Scientist: The target is replication factor C small subunit from Euryarchaeota: MRKAINALQSSAAIEREIEKETIYDMAASVRPDEMRKILDSALGGSFDKARDQLSLLIEKGTFSEEIIKVIHRIIFDLDITNDKKVRLIDRLGETEFRITEGADERIQLDALLAYIALME

The starting minibinder is: MKKEKEEKEKKRILGIIVLIYAEINLDEEAVEKELEEIVKENGLDSELARRLLKEVFEFYKKWRKEKAS

All structures here are modeled, so every effect on binding is a prediction, not a measurement.

What do the binder mutations L14V and G15R do in the first round?

Colleague: The variant ranks far lower, with no reliable placement on the target. Originally, L14 rests against target F47, and G15 grazes target F47, A114 and L118. Arginine probably cannot fit there, though shortening residue 14 may also hurt.

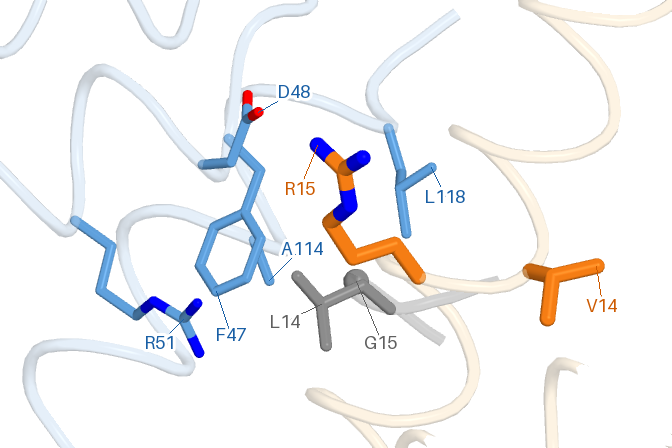
G15R and L14V are overlaid on the earlier pose near target F47, A114 and L118, with old side chains gray, new ones orange and target residues blue. Throughout, dashed lines are the polar contacts of just the one model drawn; the discussion ignores those that don't recur across predictions.

Scientist: What about G15A alone?

Colleague: It is predicted to bind better and becomes the best design so far. Alanine settles against target F47, A114 and L118, and binder I16 now reaches L118 too. The methyl group likely fills a small hydrophobic gap and may steady the first helix.

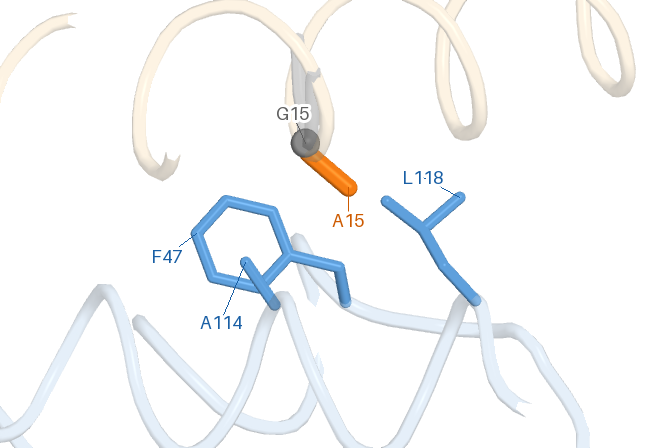
G15A is shown with target F47, A114 and L118.

Scientist: Building on that, A15I with R64A?

Colleague: That is a large predicted loss, leaving no dependable pose. Branched isoleucine probably overfills the space alanine occupies. Binder R64 only brushes target I107, so it seems the lesser suspect, but the mutations are not separated.

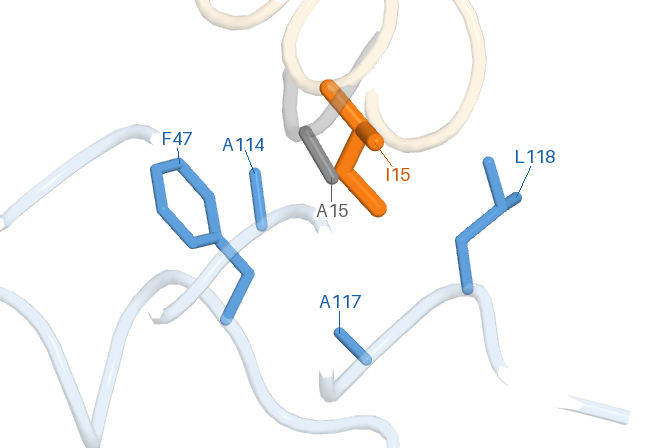
A15I appears beside target F47, A114, A117 and L118.

Scientist: How do V18A and W63E fare?

Colleague: Computed binding drops sharply. V18 contacts target F47, D110, A111 and A114, whereas alanine keeps only F47. In the binder's third helix, E63 forms a salt bridge to target R106 but loses tryptophan's packing and its hydrogen bond to target D104. Binder I16 and K67 lose contacts too. Either mutation could be responsible.

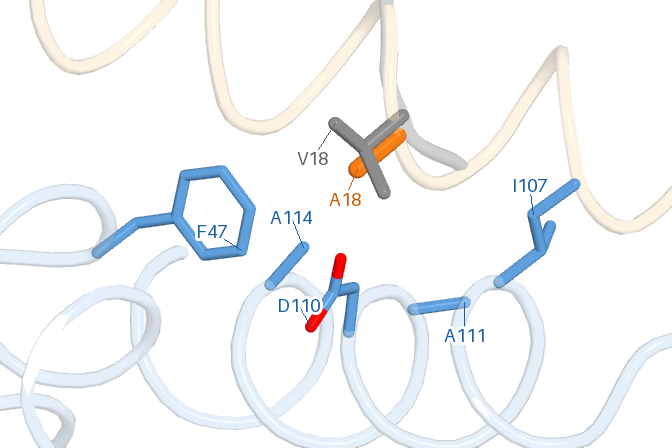
V18A is drawn with target F47, D110, A111 and A114.

Scientist: And A22I with F59E?

Colleague: They rank far lower, and no convincing complex emerges. A22 has a backbone hydrogen bond to target Q108, where isoleucine may be crowded. F59 lies against target R106, and glutamate, despite its complementary charge, may be a poor substitute for that ring.

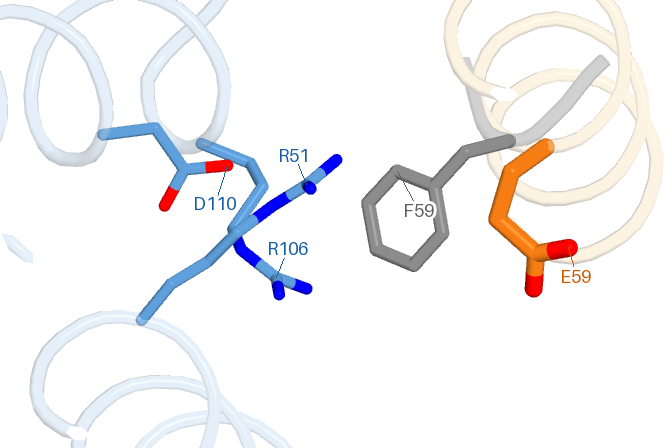
F59E is superimposed on the earlier pose near target R51, R106 and D110.

Scientist: What happens with E23L and F59V?

Colleague: Binding is predicted to be much worse, with the pose uncertain. Leucine cannot keep E23's salt bridge to target R98, and valine offers target R106 less surface than phenylalanine. This round cannot apportion the damage.

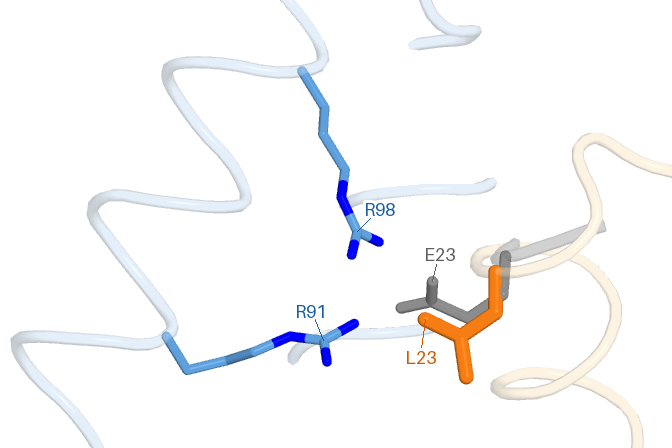
E23L is laid onto the earlier pose beside target R91 and R98.

Scientist: How about L14Q and Y60W?

Colleague: The pair ranks far lower. Polar Q14 only skims target F47, which leucine covers. W60 retains contact with target I107 and a hydrogen bond to target D110, but no longer packs against D110. Binder K11, A15 and A22 lose contacts, suggesting a loosened first helix, although binder R64 gains a salt bridge to target D104.

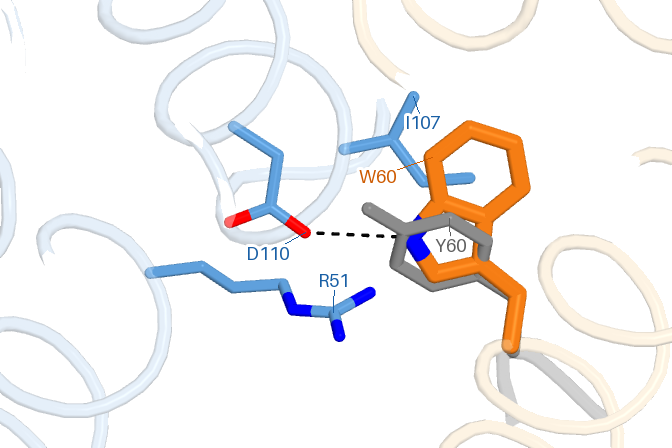
Y60W is shown among target R51, I107 and D110.

Scientist: What comes of E23K with F59Y?

Colleague: A predicted gain, and both join the best design so far. Y59 stays against target R106, adds a hydrogen bond to it and reaches target R51. K23 gives up the salt bridge to target R98, so that pairing appears dispensable. Tyrosine is the plausible contributor, though it is not tested alone.

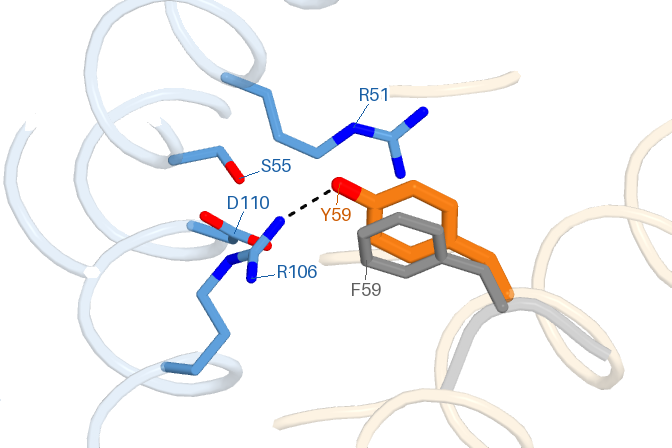
F59Y appears with target R51, S55, R106 and D110.

Scientist: And A15W?

Colleague: Computed binding falls steeply, and the binder finds no trustworthy position. This single mutation supports the idea that the space between target F47, A114 and L118 takes only a small residue.

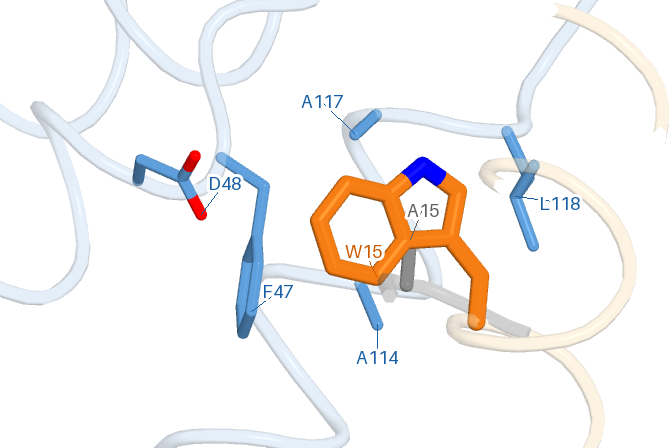
A15W is drawn near target F47, A114 and L118.

Scientist: What do K11N and E66R give?

Colleague: They rank higher, and both carry forward. K11 hydrogen bonds to target S46 and touches D48; N11 instead rests on S46 and hydrogen bonds to the target backbone at F47 and D48. Binder K10 gains a salt bridge to D48, which binder L14 now touches too. Position 66, previously without a stable contact, puts positive charge near target R106. That looks unfavorable, so I suspect asparagine drives the gain.

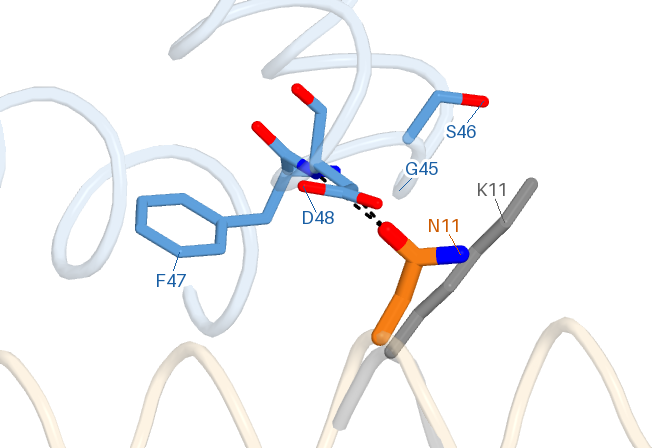
K11N is shown beside target G45, S46, F47 and D48.

Scientist: Next, K10R with Y60W?

Colleague: This variant is predicted to bind worse. R10 preserves the salt bridge to target D48. W60 sits against target R106, I107 and D110 but lacks tyrosine's hydrogen bond to D110, and binder Y59 loses target R51. The contacts point toward position 60.

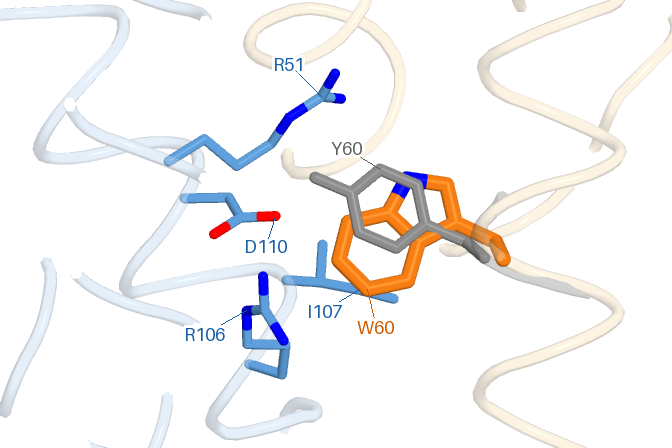
Y60W is pictured with target R51, R106, I107 and D110.

Scientist: And Y60W paired with W63L?

Colleague: The predicted loss is large. W60 again lacks the hydrogen bond to target D110, while L63 loses target D104 and scarcely reaches R106. Binder E7 also approaches the like-charged target D48. Weakening neighboring sites on one helix may compound the cost.

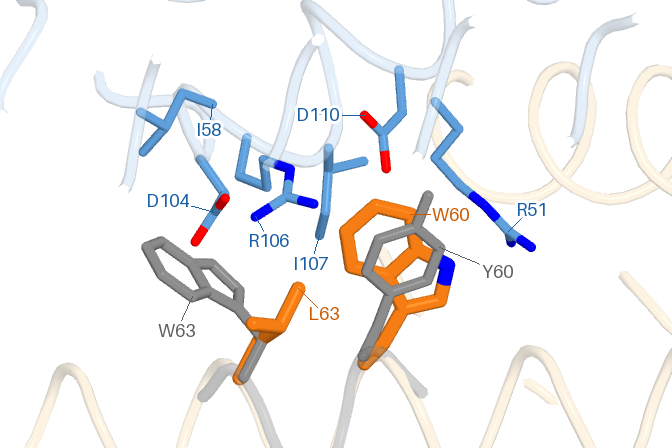
Y60W and W63L appear near target D104, R106, I107 and D110.

Scientist: What does L19M do?

Colleague: It ranks about the same, so leucine stays. Both side chains contact target A111, A114 and Y115, and methionine trades target L118 for R91. This patch seems to accept either hydrophobic shape.

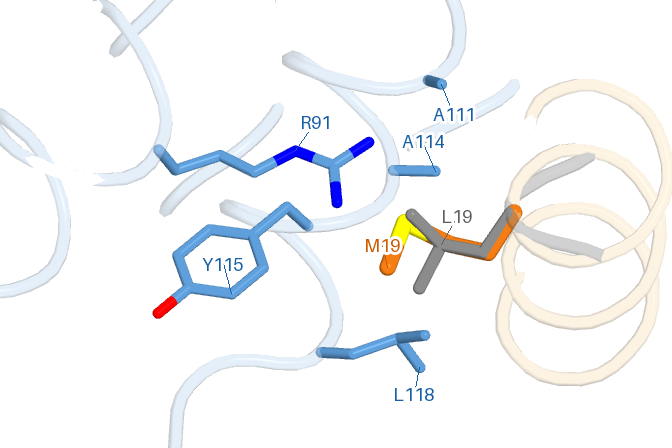
L19M is drawn with target R91, A111, A114, Y115 and L118.

Scientist: How about A15G with L19Q?

Colleague: Computed binding is essentially unchanged, and neither is kept. Glycine loosens contact with target F47, A114 and L118. Q19 loses L118 but hydrogen bonds to target R91 and the backbone of A111, while binder R12 picks up L118. These additions may offset the missing methyl group.

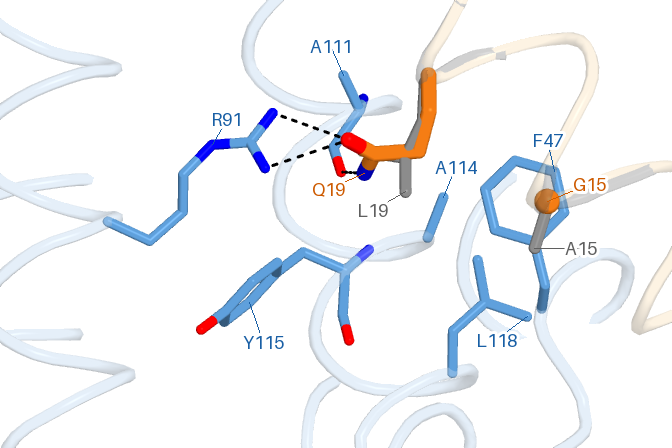
L19Q and A15G are shown with target F47, R91, A111, A114 and L118.

Scientist: What about Y60W by itself?

Colleague: It ranks lower. Tryptophan still meets target I107 and D110, but the hydrogen bond disappears, binder Y59 loses target R51, and binder E7 nears target D48. The larger ring may disturb its neighbors, and this mutation could account for the loss seen alongside K10R.

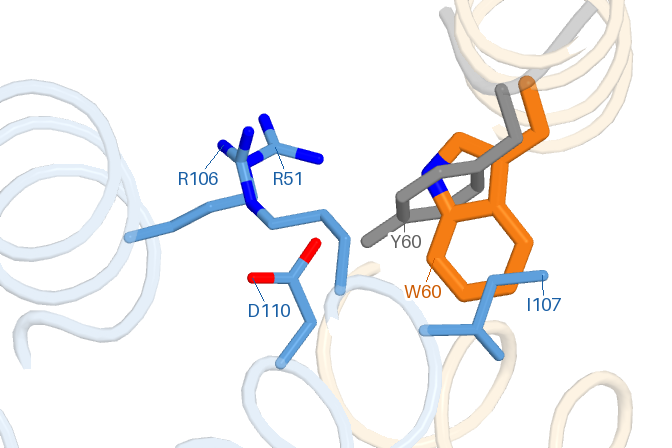
Y60W is displayed beside target R51, R106, I107 and D110.

Scientist: And K10R with W63I?

Colleague: Predicted binding holds level, so the best design so far stands. R10 keeps the salt bridge to target D48. I63 loses target D104 but remains against R106, and binder Y60 gains a hydrogen bond to target R51. Tryptophan's bond to D104 therefore seems replaceable.

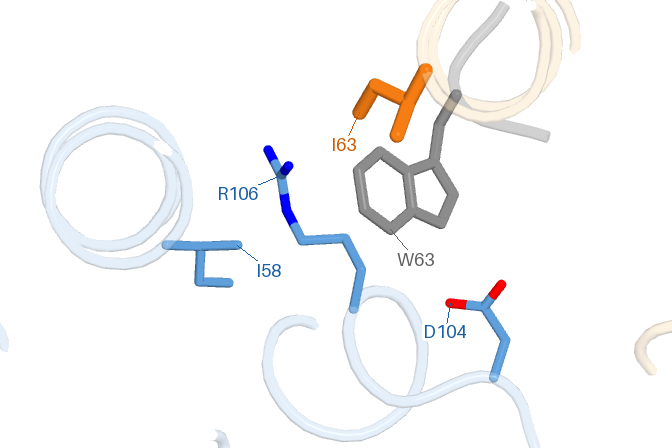
W63I appears with target I58, D104 and R106.

Scientist: Which design is best overall?

Colleague: The one carrying K11N, G15A, E23K, F59Y and E66R, which ranks far higher than the start and has a confidently modeled interface: MKKEKEEKEKNRILAIIVLIYAKINLDEEAVEKELEEIVKENGLDSELARRLLKEVFEYYKKWRKRKAS

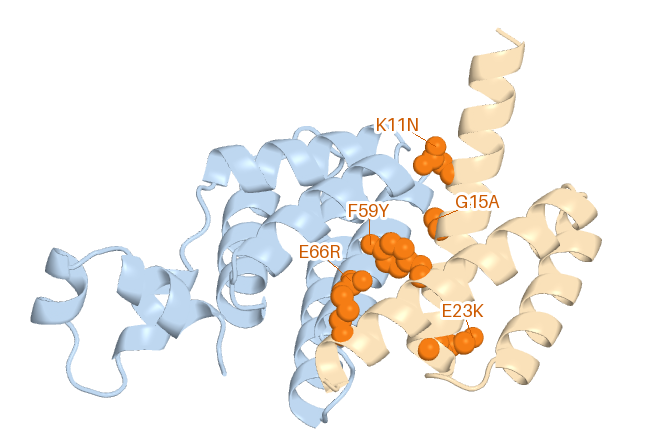
The final complex shows the target in pale blue and the binder in pale orange, with side chains that differ from the start as orange spheres.

Scientist: So what does this target want from a binder?

Colleague: The predictions favor a first helix that fits closely against target F47, A111, A114 and L118. Alanine at binder position 15 has the clearest support, flanked by hydrophobic L14 and V18. Position 19 accepts leucine or methionine, and glutamine alongside G15. Nearby, the favored design uses N11 to hydrogen bond to the target backbone and a positive residue at 10 to pair with target D48.

On the third helix, the predictions favor tyrosines at 59 and 60, combining packing with hydrogen bonds to target R106 and D110 respectively, and a residue at 63 that packs against R106, such as tryptophan or isoleucine. They argue against bulk at 15 and tryptophan at 60. Smaller or polar residues at 14, alanine at 18, nonaromatic residues at 59, and glutamate or leucine at 63 also look risky, though that evidence comes only from paired mutations.